# Nanobody mutations at the CpcS/CpeS interface

The target is the chromophore lyase CpcS/CpeS from Cyanobacteriota.

Target sequence: MDIVKFLENTAGKWFSQRTTHYLTTAKSQAGHSNLEIEFLASGDPAITHLCQQLTQNPAAVLCGLRIHQDSRLEGDSLAYTGSTVMVVVGDNTGQGRLLSQTQGLAPTRGVYHLVDEVLTVITEDGSMRAEEQFWFANPNLRMRTSILKADDQVQMTSFCSEIRMGMRRPPQE

Starting nanobody binder, numbered sequentially: QVQLVETGGGLVQPGGSLRLSCTASGFDVGYLRVTWYRQAPGKQRELVAVIVGFHGGHNYTDSVRGRFTISRDNTKNMVYLQMNSLKPEDTAVYYCNVPGSDSWGQGTQVTVSS

Structure prediction before any mutation:
């Protein structure tokens, strides 16, 4: 499947369960999120806005996502939220550039590649590098791994399983 | 052991502003869950604001929502708490913390004199 179809399949409401390992402190933490993910066509004003901030020609954008999360970590008294716009740029060959911005933060740049139905996203911000992988085990179950590095030293790893919510028909494999 | 350094506190008048900074030596904080807490004299330490993960989800306790803004700059390895419209009730020692830290730093004193 191509990157546009992959991101179309990502849209929907999801329940995400995450386990994170903090290597610098040798601790782990569980958490969960309610995700609401909207597919953005290349003409969406949110895409145009992000392109302007990064001096990206919006005509080169394939599509994007708006990702709203409502999350809680084990042991925390306060849930947290985030709203992220991300866009993919390229010629639909299975690789290209990725732009991303979470509300209240500076935008970031990265690259993506889609190989054997696994999406790899690599994002850099300062000395930090995130290497993330996404794949569908079936249409209603998405898997995600993350490795965060600082100066080539792994600082954190995480694993998520994400289940599609709100379906009117039985999920199909 | 992981410790964080808080800076930027001071004495201000009501309605004033301060920006607090949080960083650590020897590792980056920009992908971690970073939480600001404060402790006023004779009170328990309370959560103020949180920023989470590389993509930056955040939240605030109700008493500071709309006045305080948590942010970060990964090129400087800094997490900030911008505090505007300060009130005497905001007087406290402010601390930042991350998952797996078993100890608190010295914090930074914020005093809002009426």
């Amino acid at each position: 499947m191509d990157i546009v179809k992959f991101l179309e399949n990502t849209a929907g409401k999801w329940f995400s369960q995450r386990t994170t390992h903090y290597l610098t402190t040798a601790k782990s933490q569980a958490g969960h999120s309610n995700l609401e993910i909207e597919f953005l066509a290349s003409g969406d004003p949110a895409i145009t806005h992000l392109c302007q901030q990064l001096t990206q020609n919006p005509a080169a954008v394939l599509c994007g996502l708006r990702i709203h999360q409502d999350s809680r970590l084990e042991g925390d008294s306060l849930a947290y939220t985030g709203s992220t716009v991300m866009v993919v740029v390229g010629d639909n060959t299975g690789q290209g550039r990725l732009l991303s911005q979470t509300q209240g933060l500076a935008p970031t740049r990265g690259v993506y590649h889609l190989v054997d139905e696994v999406l790899t996203v690599i994002t850099e911000d300062g000395s930090m590098r995130a290497e993330e992988q996404f794949w569908f085990a079936n249409p209603n179950l998405r898997m995600r791994t993350s490795i965060l590095k600082a100066d080539d030293q792994v600082q954190m790893t995480s694993f998520c399983s994400e289940i599609r919510m709100g379906m009117r028909r039985p999920p199909q494999e | 052991q992981v410790q964080l350094v808080e800076t930027g506190g001071g004495l201000v008048q009501p309605g004033g502003s301060l920006r607090l900074s949080c960083t650590a030596s020897g590792f980056d904080v920009g992908y971690l869950r970073v939480t600001w807490y404060r402790q006023a004299p004779g009170k328990q330490r309370e959560l103020v604001a949180v920023i989470v993960g590389f993509h930056g989800g955040h939240n605030y306790t109700d008493s500071v929502r709309g006045r305080f803004t948590i942010s970060r700059d990964n090129t400087k390895n800094m997490v900030y708490l911008q505090m505007n419209s300060l009130k005497p009730e905001d007087t406290a020692v402010y601390y930042c913390n991350v998952p797996g830290s078993d100890s608190w730093g010295q914090g930074t004193q914020v005093t809002v004199s009426s």

All structures and binding effects here are predictions from modelled interfaces, not measurements.

## CDR1 near target D76

Q: What happens to affinity when R33F is introduced into the binder's CDR1?

A: Predicted affinity falls. R33 forms a salt bridge with target D76 and rests against L73. Phenylalanine cannot pair with that charge, a likely cause, though the variant has no reliable pose.

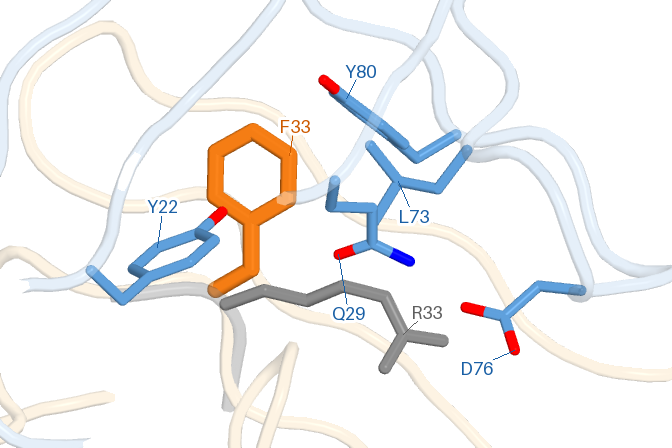
R33F near target L73 and D76, with the old side chain gray, the new one orange and target residues blue. In every panel, a dashed line is a polar contact in that particular model; a bond that most other predictions lack is treated as absent in the text.

Q: If we swap in R33G, does the binder hold on any differently?

A: Yes, it is predicted to lose hold. The pose is again uncertain, but losses with both a bulky residue and a tiny one suggest that arginine's charge matters.

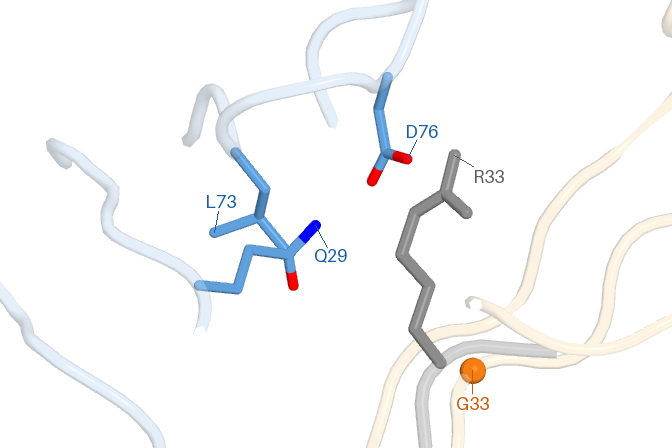
R33G near target Q29, L73 and D76.

## CDR2 and the CDR1 contact with target Y22

Q: Should I expect H58Y, in CDR2, to boost binding?

A: No, expect no change. Both residues hydrogen-bond to target T81 backbone to backbone, which needs no particular side chain. New backbone bonds from binder H55 and G56 to target Q69 bring no evident gain.

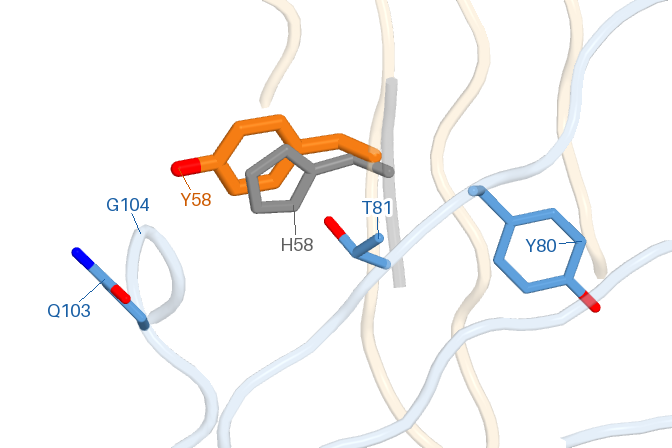
H58Y near target Y80, T81 and Q103.

Q: With L32S, in CDR1, is binding tightened or loosened?

A: Neither, by prediction. L32 leans on target Y22, while the small, polar serine finds no lasting partner. That contact may be dispensable, or offset as others shift, with binder V50 now meeting target Y80.

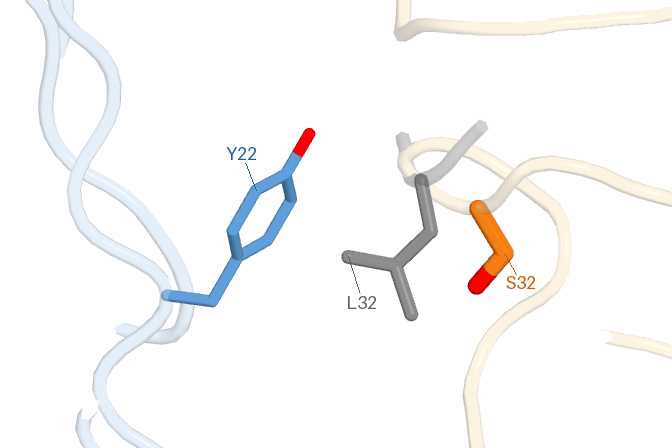
L32S beside target Y22.

Q: Would H55T, in CDR2, hurt the binder's grip?

A: No, predicted binding holds steady. H55 hydrogen-bonds to target E132 and, through backbone, to T102. The threonine variant cannot be placed reliably, but histidine seems to offer little advantage.

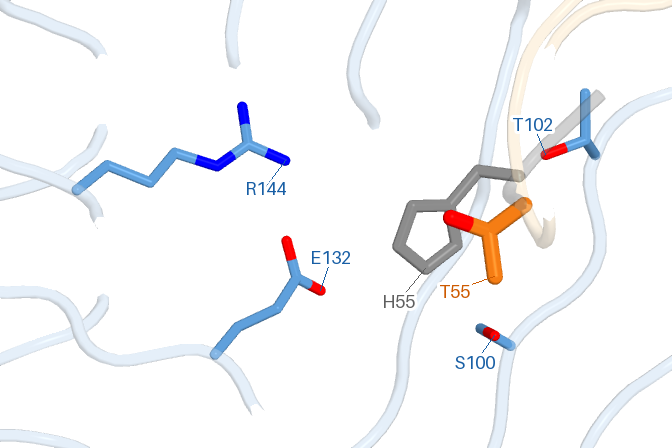
H55T near target T102, E132 and R144.

Q: What happens to affinity when L32A is introduced?

A: Computed affinity holds steady. Like serine, alanine gives up the contact with target Y22, so this position apparently tolerates small residues, polar or not.

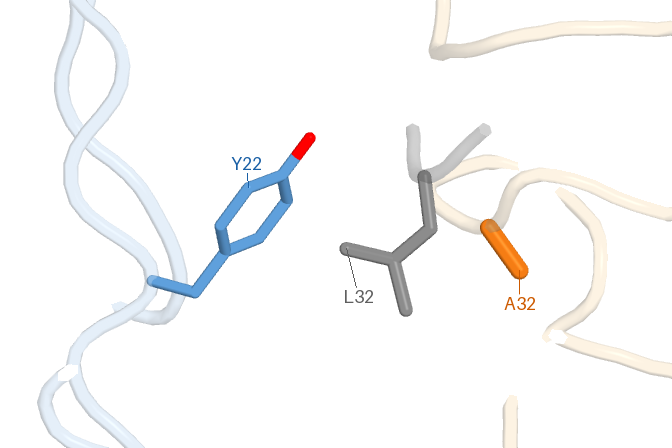
L32A beside target Y22.

Q: If we swap in F54A, does the binder hold on any differently?

A: Yes, it loses hold in the prediction. This CDR2 ring lies against target T123, D125, M128, A130 and L148. Alanine probably leaves that partly hydrophobic patch uncovered, although its pose is uncertain.

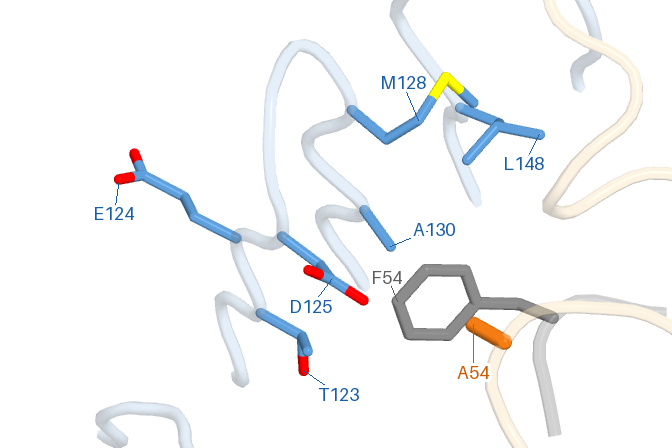
F54A near target T123, M128, A130 and L148.

## Around target Y80 and M128

Q: Should I expect G57L, in CDR2, to boost binding?

A: Yes, a boost is predicted. Glycine only grazes target Q69, Y80, T81 and G82, whereas leucine settles against them, plausibly filling empty space. Binder N59 loses touch with target L78, and binder P99 with target Y22, yet this variant becomes the current lead.

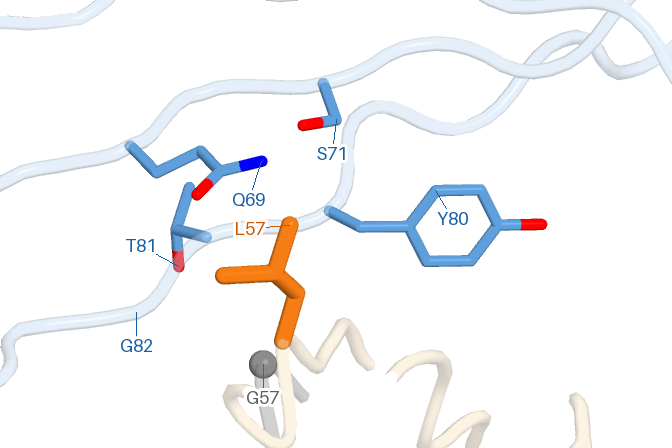
G57L near target Q69, Y80, T81 and G82.

Q: With Y31W, in CDR1, is binding tightened or loosened?

A: Seemingly neither, in the model. Y31 hydrogen-bonds to target D125 and touches M128 and L148. Tryptophan loses the bond but spreads onto R129 and A130, perhaps an even trade. Y31 stays.

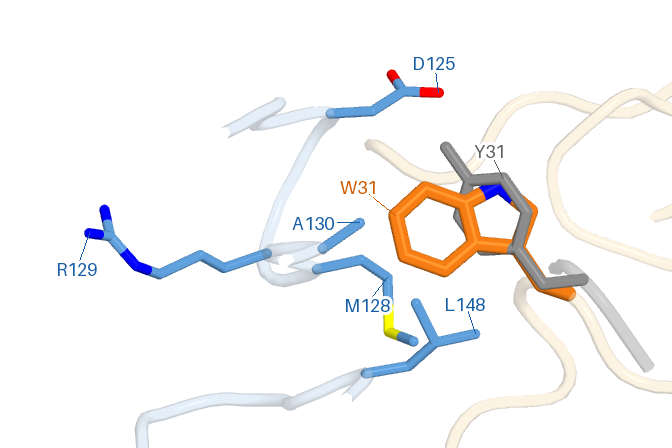
Y31W near target D125, M128, A130 and L148.

Q: Would L57M hurt the binder's grip?

A: Yes, it is predicted to weaken binding. Leucine's compact, branched shape may suit the surface around target Q69 and Y80 better than flexible methionine, but no dependable pose is available to confirm this.

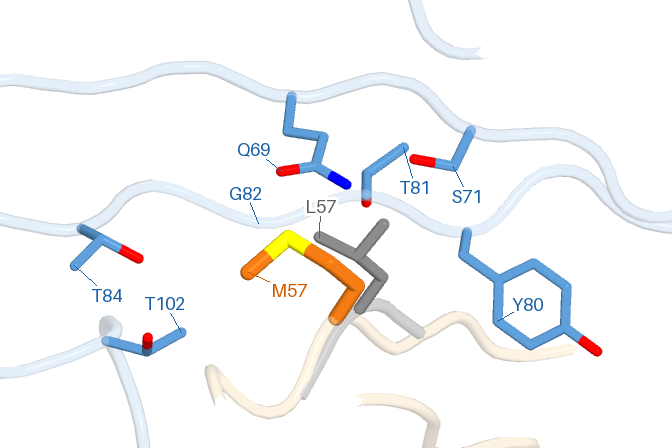
L57M near target Q69, Y80, T81 and G82.

Q: What happens to affinity when N59Y is introduced into CDR2?

A: Predicted affinity rises sharply. N59 touches target A79 and hydrogen-bonds to its backbone. Tyrosine instead lies against target L78 and Y80, whose nonpolar surfaces probably reward a ring more than the lost bond costs. The current lead now carries G57L and N59Y.

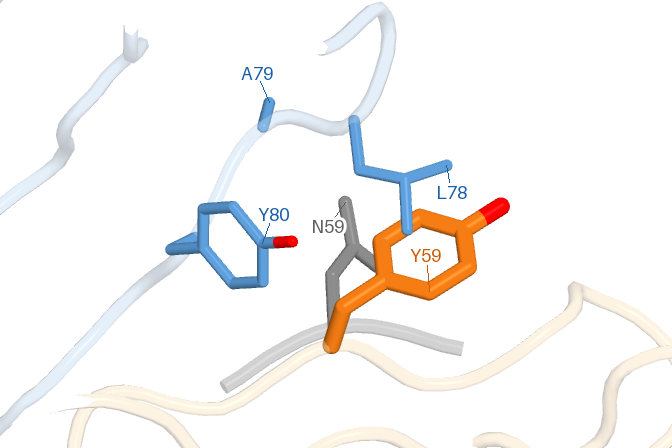
N59Y near target L78, A79 and Y80.

Q: If we swap R33F into this lead, does it hold on any differently?

A: Yes, it is predicted to lose much of its hold. R33 now hydrogen-bonds to target Y80 as well as pairing with D76. Phenylalanine can do neither, which may explain the larger loss, though its pose is unresolved.

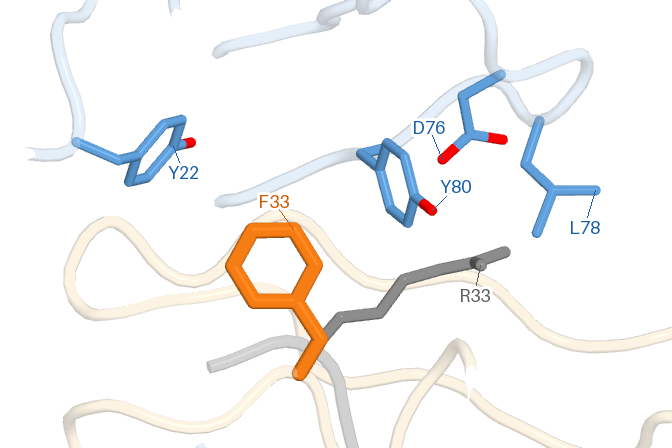
R33F laid onto the earlier design's pose, near target D76, L78 and Y80.

## CDR2 and the CDR1 contacts with target M128

Q: Should I expect I51N, in CDR2, to boost binding?

A: No, expect a decline. I51 only brushes target L105, and asparagine makes no stable contact, so the direct change explains little. The effect may be indirect: binder F54 slips off target D125 and M128, and binder Y31 loses a hydrogen bond to target Q155, though both gain other contacts.

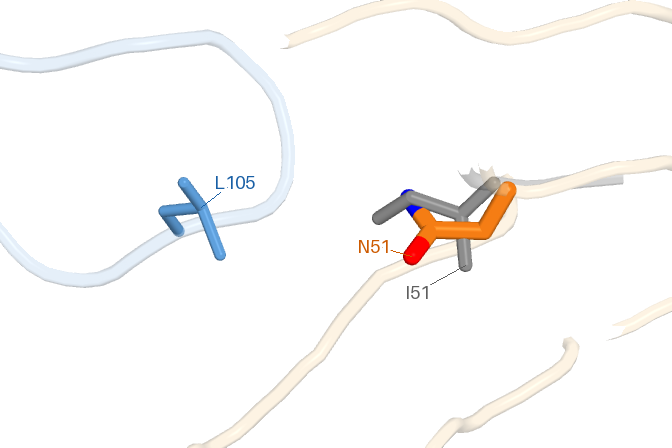
I51N beside target L105.

Q: With H55D, is binding tightened or loosened?

A: Tightened, by the look of the model. In the current lead, H55 merely skims target T102, L105, E132 and R144. Aspartate forms a salt bridge with target R18 and a hydrogen bond with Q69, so its negative charge seems well placed. H55D joins the current lead.

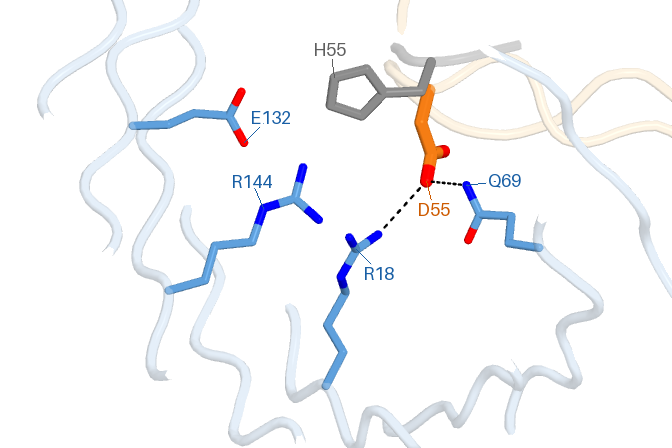
H55D near target R18, Q69, E132 and R144.

Q: Would Y31A hurt the binder's grip?

A: Yes, weaker binding is predicted. Y31 now contacts target Y22, M128 and L148 and hydrogen-bonds to Q155. Alanine scarcely reaches M128, and binder D55 loses its bond to target Q69. Since tryptophan is tolerated earlier, a large ring seems to be what counts.

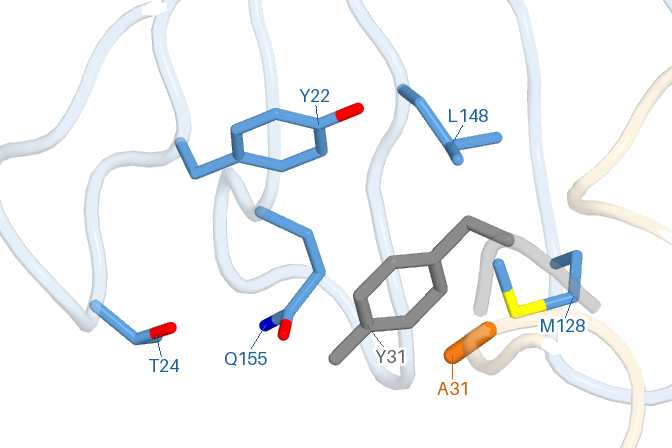
Y31A near target Y22, M128, L148 and Q155.

Q: What happens to affinity when D55T is introduced?

A: Computed affinity falls steeply. Neutral threonine cannot replace the salt bridge to target R18, and its pose is uncertain. It matches histidine in an earlier trial but trails aspartate here, consistent with the charge supplying the benefit.

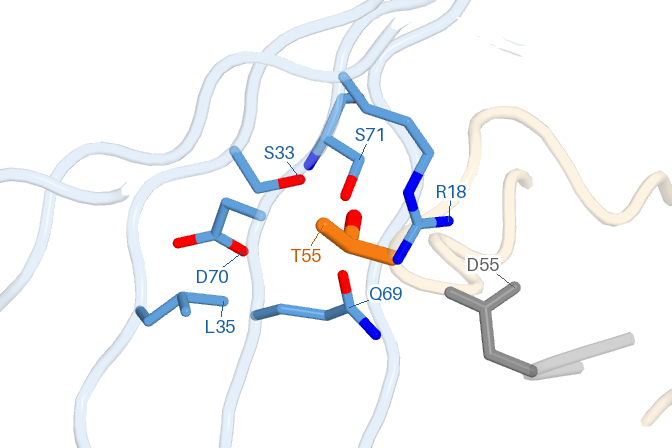
D55T laid onto the earlier design's pose, near target R18 and Q69.

Q: If we swap in H58I, does the binder hold on any differently?

A: Yes, a large loss of hold is predicted. Beyond its backbone pairing, H58 now makes further hydrogen bonds to target T81 and touches Q103. Isoleucine lacks the polar ring shared by histidine and the earlier tyrosine, and its branching might disturb the backbone. Without a trustworthy pose, both explanations are tentative.

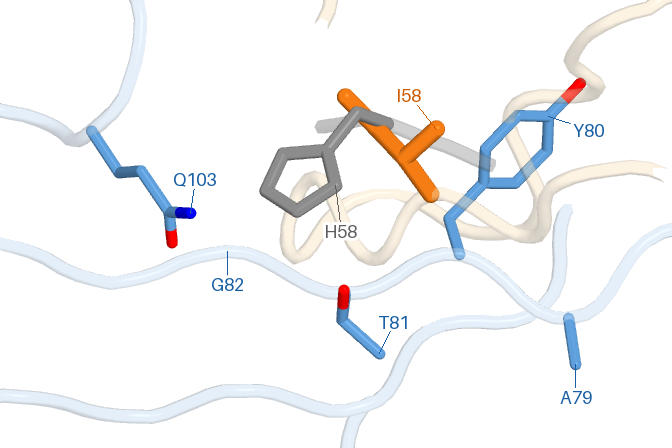
H58I laid onto the earlier design's pose, near target T81 and Q103.

Q: Should I expect D28T, in CDR1, to boost binding?

A: No, expect no change. D28 rests on target M128, while threonine only grazes S127 and M128. This contact appears to contribute little, and D28 stays.

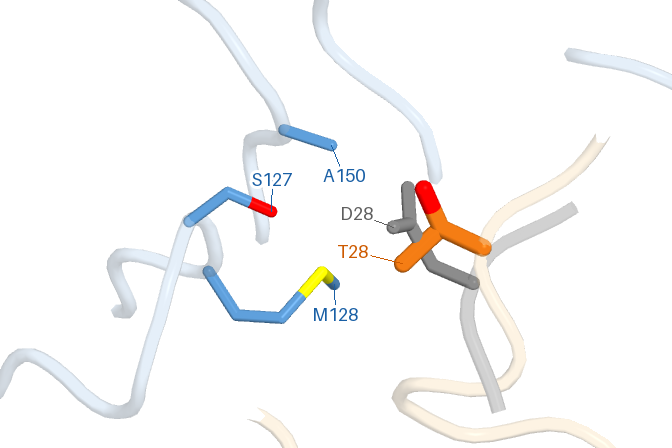
D28T near target S127, M128 and A150.

## The whole interface

The best design carries H55D, G57L and N59Y, all in CDR2. It has a confidently modelled interface and is predicted to bind far better than the start.

Final sequence: QVQLVETGGGLVQPGGSLRLSCTASGFDVGYLRVTWYRQAPGKQRELVAVIVGFDGLHYYTDSVRGRFTISRDNTKNMVYLQMNSLKPEDTAVYYCNVPGSDSWGQGTQVTVSS

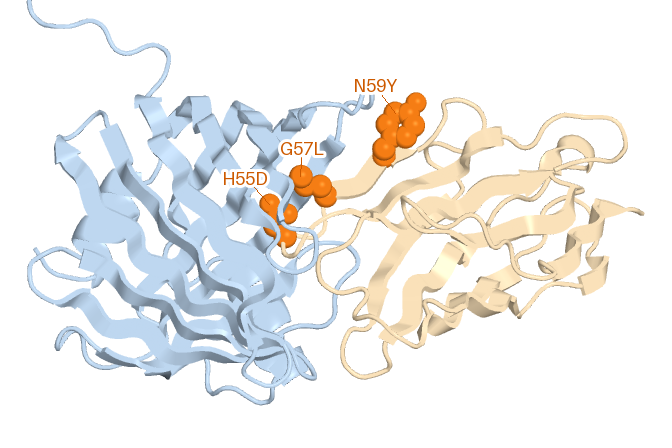
The final complex, with the target pale blue, the binder pale orange and the side chains that differ from the start as orange spheres.

The predictions favor a binder that surrounds target Y80 with nonpolar surface, using leucine at binder position 57 and tyrosine at 59, alongside V50 and V52. They also favor large rings at binder positions 31 and 54, covering the patch around target M128, A130 and L148. Two charge pairs complete the picture: binder R33 with target D76, and binder D55 with target R18. Binder position 58 pairs with the backbone of target T81 and appears to suit a polar ring, while positions 28 and 32 tolerate the small residues tried.

The predictions argue against removing the charge at binder position 33 or 55, shrinking the rings at 31 or 54, and placing asparagine at 51, methionine at 57 or isoleucine at 58.